# Fitting a nanobody to a bacterial glutaredoxin family protein

How do we bind a surface where greasy side chains, charged groups and exposed backbone lie side by side? Burying the greasy parts is favorable, but every polar group we cover loses its water and needs a new partner. That is the problem posed by our target, a bacterial glutaredoxin family protein, at a site built from helices, strands and loops.

Here is the target: MRMQWKLFVTRGCHLCELAEQVIRQAGLAAGAVETVEIGYDPELARRYGVRIPVLRLEPAGVELDWPFGADDVRRLHG

And here is our starting nanobody: QVQLQESGGGLVQPGGSLRLSCAASGFTFSDYAMYWVRQAPEKGLEWVSTIWPNGAKTYYADSVKGRFTVSRDNAKNTLYLQMNSLKPEDAAQYYCAKLFLYYDGGLEIYRGQGTQVTVSS

This is the structural model for those sequences.
């Protein structure tokens, strides 16, 4: 089973830069997180548009809404 | 050393129920999310359910929503999976699991030896 982190963002999102810092502080490798732009996908924009940045672990279905800290991310992986 | 030991599997008829348990040790159980995964013969691991450290948030695969309930008792370091309305498709080896961040930044799943659930008429 392959676990994949996805970070849902939009262009020009200052909070998304802070989320990336938090992800690094939690110890995730730079290549371990797939950045997903929501602005070109109506379904993603509807689901995440007012929530971004959102960090999701697939297929486990867990979503962390901003604000989240490195401790929140660590609780998911130890 | 992290240890996870699953129990409670068995043979049940379609529509029946089972409750799985997982005894955890070697880490602060209440600090971490816990996972149920399963593996059917000749298939890869399938995620089943996730529960938050405090038990307040639970997540389920679409195939088990409404039929399975994950819970935890942090005082007993024990994870549970209540499985109702079992189907032949649910037959699998069931594992409780914890995610580990590997030293190179990759994610690894740690699981126990599993417990077998068999559903047959």
């Amino acid at each position: 089973m392959r676990m994949q982190w996805k970070l849902f963002v939009t262009r020009g999102c200052h909070l998304c830069e802070l989320a990336e810092q938090v992800i690094r502080q939690a110890g995730l490798a730079a290549g371990a997180v797939e950045t997903v732009e929501i602005g070109y996908d109506p379904e993603l924009a509807r689901r995440y548009g007012v929530r971004i940045p959102v960090l999701r672990l697939e297929p486990a279905g867990v979503e962390l809404d901003w604000p989240f800290g490195a401790d929140d991310v660590r609780r998911l992986h130890g | 050393q992290v240890q996870l030991q699953e129990s409670g599997g068995g043979l049940v008829q379609p529509g029946g129920s089972l409750r799985l348990s997982c005894a955890a040790s070697g880490f602060t159980f209440s600090d971490y999310a816990m996972y149920w995964v399963r593996q059917a013969p000749e298939k890869g691991l399938e995620w089943v359910s996730t529960i938050w450290p405090n038990g307040a948030k639970t997540y389920y695969a679409d195939s088990v929503k409404g039929r399975f309930t994950v819970s935890r008792d942090n005082a007993k370091n024990t994870l549970y999976l209540q499985m109702n309305s079992l189907k032949p498709e649910d037959a699998a080896q069931y594992y409780c699991a914890k995610l580990f961040l590997y030293y190179d930044g990759g994610l690894e799943i740690y699981r126990g030896q599993g417990t077998q659930v068999t559903v047959s008429s």

Every structure and effect we discuss is computed, and none has been confirmed by experiment. Residues are numbered sequentially along each chain, without antibody conventions. Mutations are always in the binder, and each mutant is compared with the parent sequence, meaning the best design so far.

## 1. Pro53→Glu

The Pro53→Glu mutant is predicted to bind the target less well. In the parent sequence, this CDR2 proline rests against target Arg75. We might expect glutamate to pair with that arginine, but the mutant has no reliable modelled placement, so contacts cannot explain the loss.

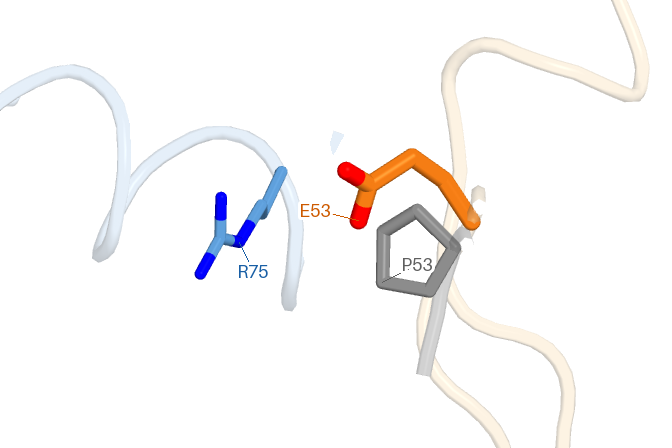
Pro53→Glu beside target Arg75, with the old side chain gray, the new one orange and the target residue blue. Dashes in these pictures mark polar contacts in a single prediction; some don't hold up in repeat predictions, and the text doesn't count them.

## 2. Tyr35→Ile and Tyr59→Phe

With Tyr35→Ile and Tyr59→Phe, predicted binding trails that of the parent sequence. Binder Tyr35, in CDR1, touches target Ala60 and hydrogen-bonds to the backbone of target Leu76. Binder Tyr59, in CDR2, lies over target Gly61 and Val62. Both mutations remove a hydroxyl, but the mutant's position is uncertain and we cannot blame either alone.

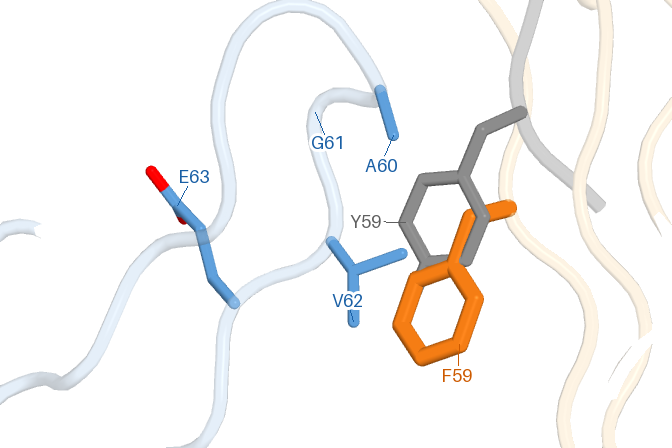
Tyr59→Phe with target Ala60, Gly61, Val62 and Glu63.

## 3. Tyr32→Ser and Phe100→Gln

The affinity expected from Tyr32→Ser with Phe100→Gln falls below that of the parent sequence. Tyr32 in CDR1 leans on target Gly78, while Phe100 in CDR3 has no consistent partner on the target. Losing aromatic surface may matter, though we have no dependable complex to check.

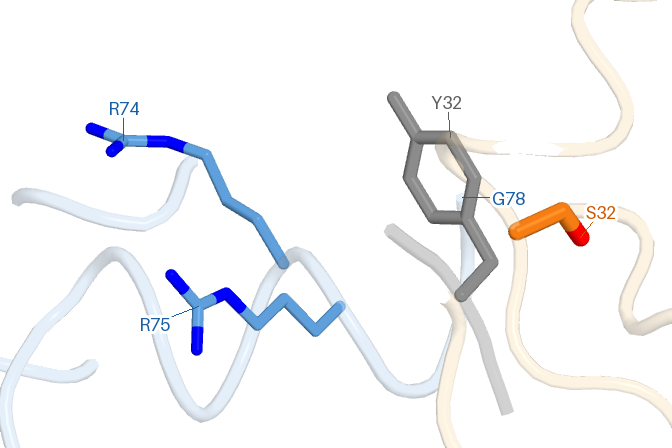
Tyr32→Ser with target Arg74, Arg75 and Gly78.

## 4. Pro53→Tyr

For Pro53→Tyr, the prediction is greatly improved binding. Tyrosine lies against target Arg75, as proline does, and neighboring binder Trp52 now reaches that arginine too. Aromatic rings suit arginine's flat, positive guanidinium group, so a plausible reading is that it gains an aromatic cradle. We carry Tyr53 forward.

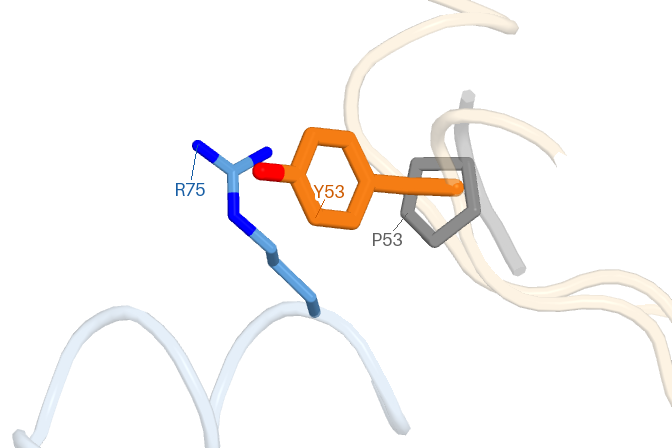
Pro53→Tyr beside target Arg75.

## 5. Tyr59→Phe and Leu107→Phe

The computed verdict on Tyr59→Phe with Leu107→Phe is a large loss of binding. Binder Phe59 still covers target Gly61 and Val62. In CDR3, Leu107 nestles among target Met3, Trp5, Leu57 and His77, whereas phenylalanine shifts to target Met1, Arg2 and Met3. Binder Trp52 also loses target Arg75. The shift suggests a poor fit at position 107, although the mutations are not separated.

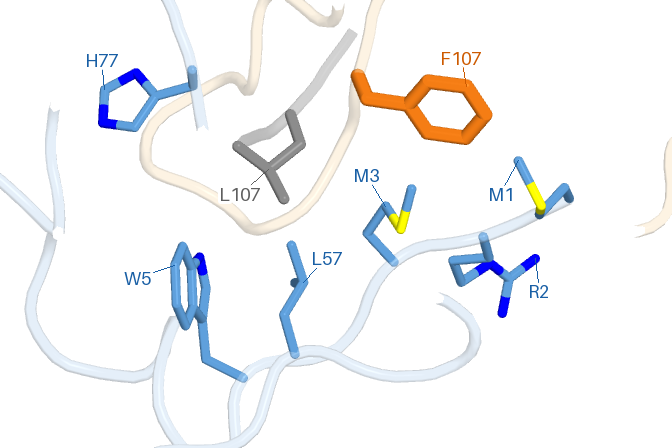
Leu107→Phe with target Met1, Arg2, Met3, Trp5, Leu57 and His77.

## 6. Tyr35→Leu and Leu107→Tyr

The mutant combining Tyr35→Leu and Leu107→Tyr is predicted to bind better. Binder Leu35 gives up the hydrogen bond to target Leu76 and only grazes target Met3 and Ala60. Binder Tyr107 keeps the leucine's packing partners and adds hydrogen bonds to target Trp5 and His77. Satisfying those ring nitrogens may outweigh the lost bond. Both mutations enter the parent sequence.

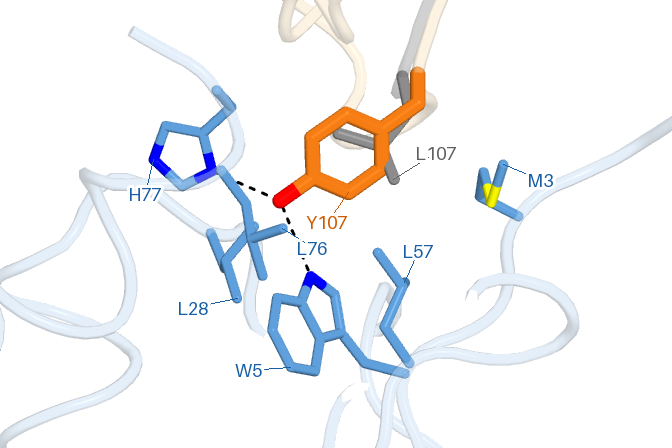
Leu107→Tyr with target Met3, Trp5, Leu28, Leu57, Leu76 and His77.

## 7. Tyr53→Ala and Leu101→His

With Tyr53→Ala and Leu101→His, modelled binding falls far behind that of the parent sequence. Alanine removes the ring beside target Arg75, and histidine replaces a CDR3 leucine that touches target Leu28 and His77. No trustworthy arrangement emerges, so lost packing is only our inference.

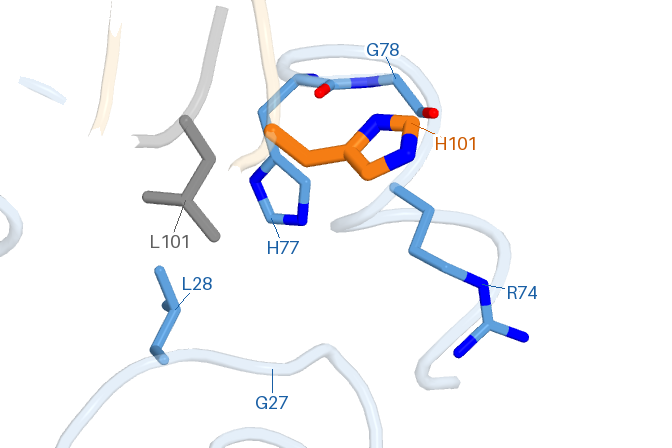
Leu101→His, laid onto the earlier design's pose, with target Gly27, Leu28, Arg74, His77 and Gly78.

## 8. Asp31→Trp

The predicted affinity with Asp31→Trp is lower than that of the parent sequence. This CDR1 aspartate forms a salt bridge and a backbone hydrogen bond with target Arg75. Tryptophan keeps the backbone bond but trades charge pairing for packing, and binder Tyr107 loses target Leu57. From this position, the arginine seems better served by a charge than by another ring.

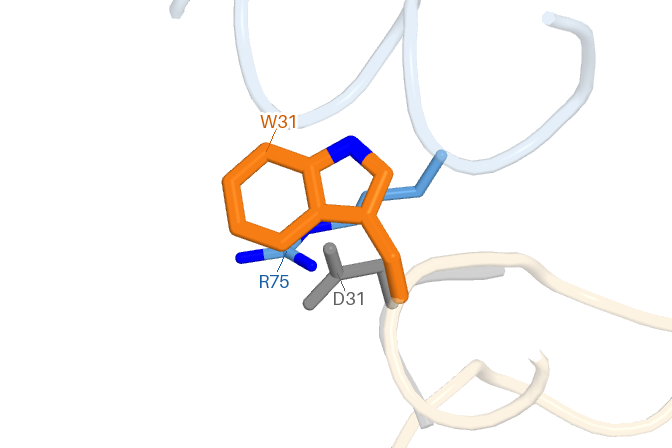
Asp31→Trp beside target Arg75.

## 9. Ser30→Asp and Tyr107→Arg

For Ser30→Asp with Tyr107→Arg, we compute severely impaired binding. Position 30, in CDR1, only brushes target Arg75 either way. Binder Arg107 touches target Met3 and bonds to its backbone, but gives up target Trp5, Leu57 and His77. A charged side chain may be unwelcome in this largely nonpolar patch, though the aspartate could contribute too.

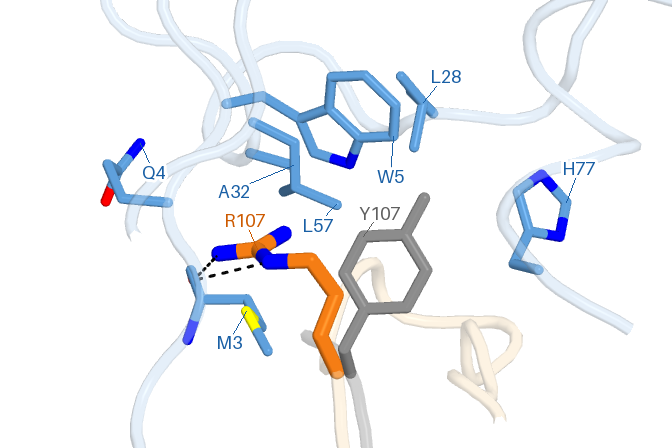
Tyr107→Arg with target Met3, Gln4, Trp5, Leu28, Ala32, Leu57 and His77.

## 10. Trp52→Tyr and Tyr59→Gly

The prediction for Trp52→Tyr with Tyr59→Gly is a heavy loss of binding. Trp52 in CDR2 spans target Val62, Leu64, Asp72, Arg75 and Leu76, while binder Tyr59 covers target Gly61 and Val62. Shrinking both presumably removes much buried surface, but the mutant cannot be placed with confidence.

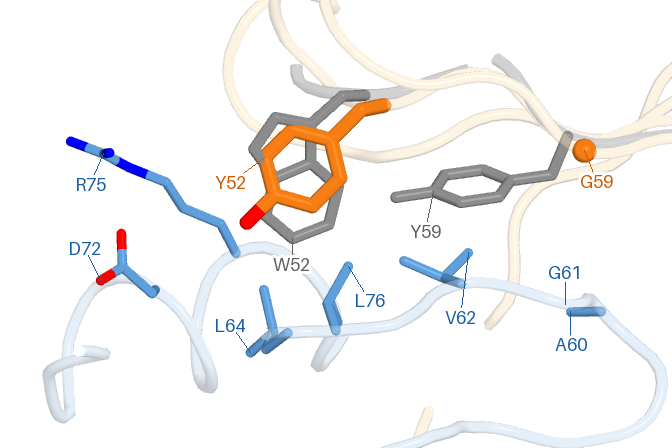
Trp52→Tyr and Tyr59→Gly with target Ala60, Gly61, Val62, Leu64, Asp72, Arg75 and Leu76.

## 11. Trp52→Tyr and Tyr53→Leu

The mutant carrying Trp52→Tyr and Tyr53→Leu is expected to bind far worse. Both original rings contact target Arg75, and here one shrinks while the other disappears. That fits our aromatic cradle idea, although without a reliable structure we cannot see which contacts survive.

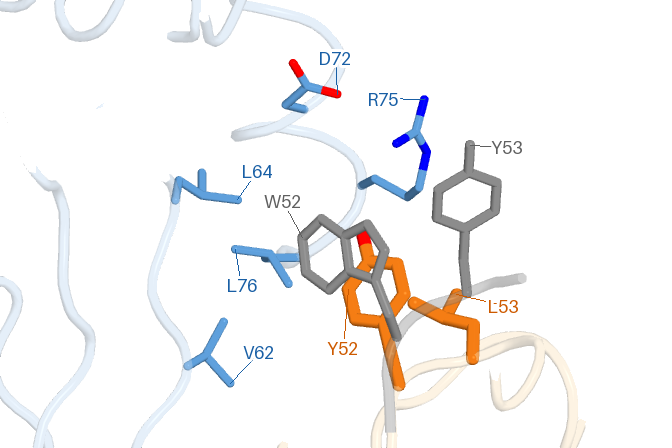
Trp52→Tyr and Tyr53→Leu with target Val62, Leu64, Asp72, Arg75 and Leu76.

## 12. Leu101→His

With Leu101→His alone, computed binding trails that of the parent sequence. Histidine stays against target His77 and adds a backbone-to-backbone hydrogen bond there, but loses target Leu28. A polar ring may suit this spot less than leucine does. The drop is milder than when Tyr53→Ala accompanies it, suggesting that the alanine carries its own cost.

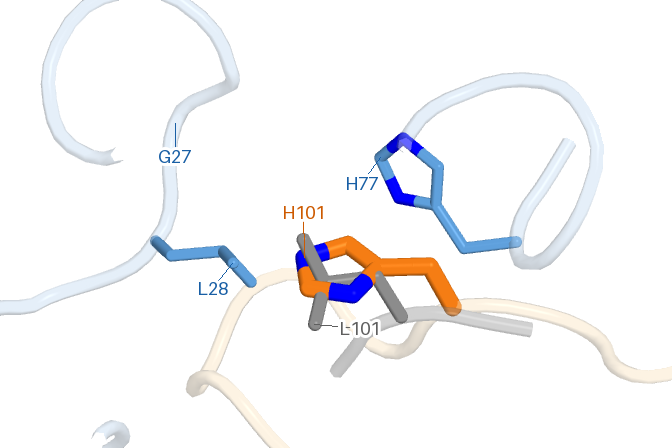
Leu101→His with target Gly27, Leu28 and His77.

## 13. Tyr53→Glu and Leu101→Met

The modelled affinity from Tyr53→Glu with Leu101→Met lies far below that of the parent sequence. Binder Glu53 forms a salt bridge with target Arg75, but binder Asp31 and Tyr32 lose their hold on that arginine. Binder Met101 keeps target His77 and loses target Leu28. Either mutation may hurt, but notice that the new salt bridge appears merely to replace an existing one.

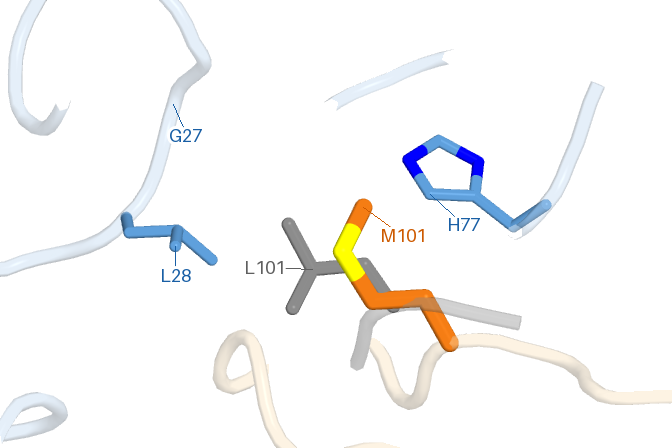
Leu101→Met with target Gly27, Leu28 and His77.

## 14. Ile109→Lys

For Ile109→Lys, the prediction is sharply weakened binding. This CDR3 isoleucine sits against target Met1 and Met3, and lysine retains only the first. Binder Tyr107 also loses its contact with target Leu57 and its hydrogen bond to target His77. A charge beside those greasy methionines probably unsettles the neighboring packing.

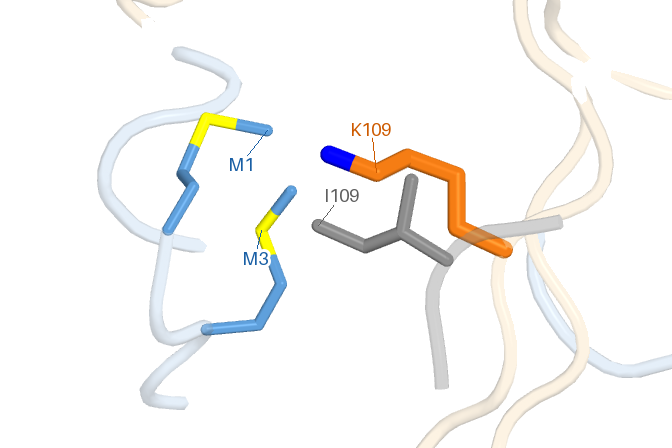
Ile109→Lys with target Met1 and Met3.

## 15. Ala33→His

The computed result for Ala33→His is a large loss of binding. Ala33 in CDR1 hydrogen-bonds to target Arg75, backbone to backbone. Such a close approach may leave no room for a ring, though the mutant's placement is too uncertain to show a clash.

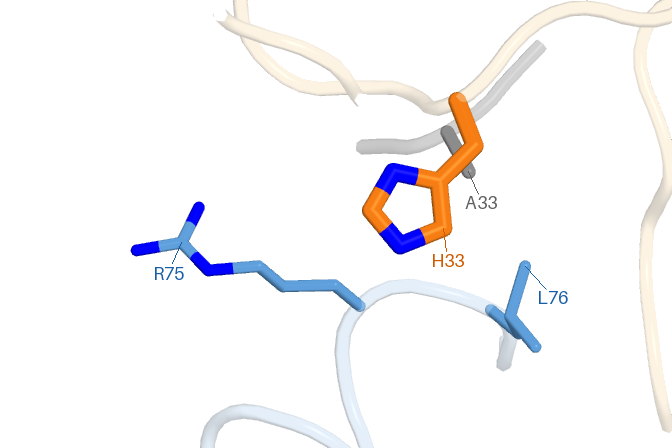
Ala33→His with target Arg75 and Leu76.

## 16. Ser30→Trp and Tyr107→Thr

The mutant with Ser30→Trp and Tyr107→Thr is predicted to bind better. Binder Trp30, like serine, only skims target Arg75. Binder Thr107 loses target Leu57 but keeps hydrogen bonds to target Trp5 and His77, and pairs its backbone with that of target Met3. Binder Lys98 and Leu101 gain bonds to the backbones of target Gly78 and His77, respectively, while some packing is lost elsewhere. Perhaps the smaller side chain lets CDR3 settle closer, but we cannot divide the credit. We keep both mutations.

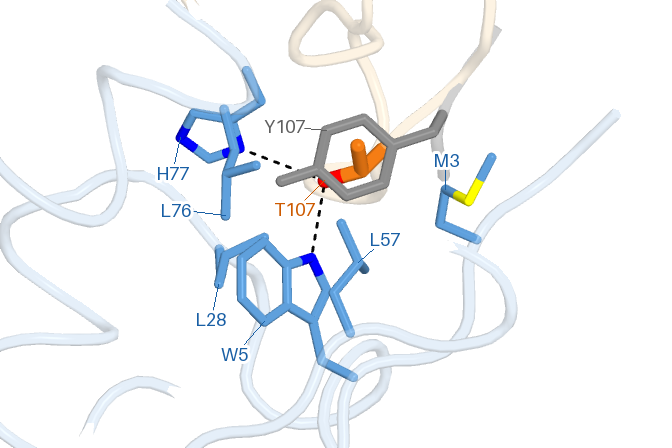
Tyr107→Thr with target Met3, Trp5, Leu28, Leu57, Leu76 and His77.

## 17. Tyr59→Arg

With Tyr59→Arg, expected binding falls short of that of the parent sequence. Arginine keeps target Gly61 but loses target Val62, and binder Trp52 slips from target Arg75. A flat ring seems the better cover for this strand, so tyrosine stays.

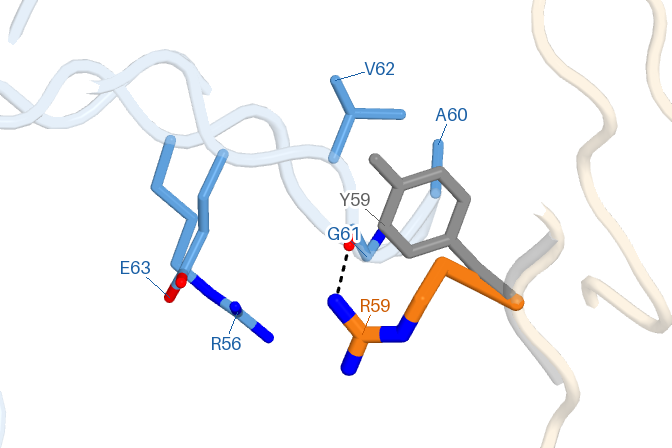
Tyr59→Arg with target Arg56, Ala60, Gly61, Val62 and Glu63.

## What this target wants from a binder

Our best design is mutant 16, predicted to bind far better than the start and modelled with a confident interface. It differs from the start by Ser30→Trp, Tyr35→Leu, Pro53→Tyr and Leu107→Thr.

Here is its sequence: QVQLQESGGGLVQPGGSLRLSCAASGFTFWDYAMLWVRQAPEKGLEWVSTIWYNGAKTYYADSVKGRFTVSRDNAKNTLYLQMNSLKPEDAAQYYCAKLFLYYDGGTEIYRGQGTQVTVSS

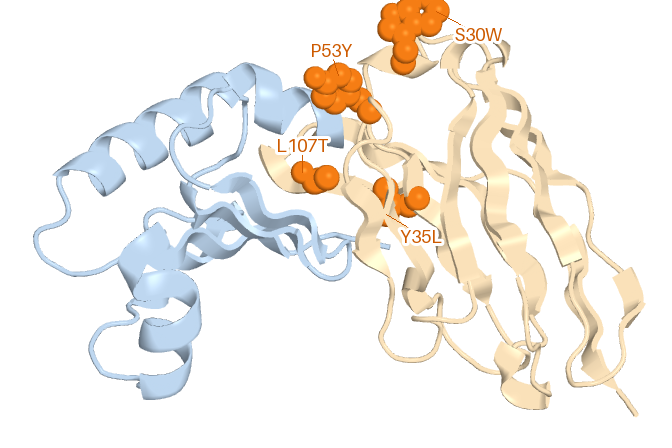
The whole final complex, with the target pale blue, the binder pale orange and side chains that differ from the start as orange spheres.

Around target Arg75, the predictions favor aromatic rings at binder positions 52 and 53, an aspartate at 31, and a small residue at 33, where the backbones meet. Of the retained mutations, only Pro53→Tyr shows its benefit in isolation. Over target Gly61 and Val62, they favor tyrosine at binder position 59.

In CDR3, they favor a hydroxyl-bearing residue at 107 that can hydrogen-bond to target Trp5 and His77, although that evidence comes from paired mutations. Beside it, they favor nonpolar side chains: binder Leu101 against target His77, and binder Ile109 against target Met1.

They argue against glutamate at binder position 53, bulk at 33, histidine at 101, and positive charge at 59, 109 and probably 107. Overall, the predictions favor keeping the greasy patches covered and adding polar contacts where they leave existing partnerships intact.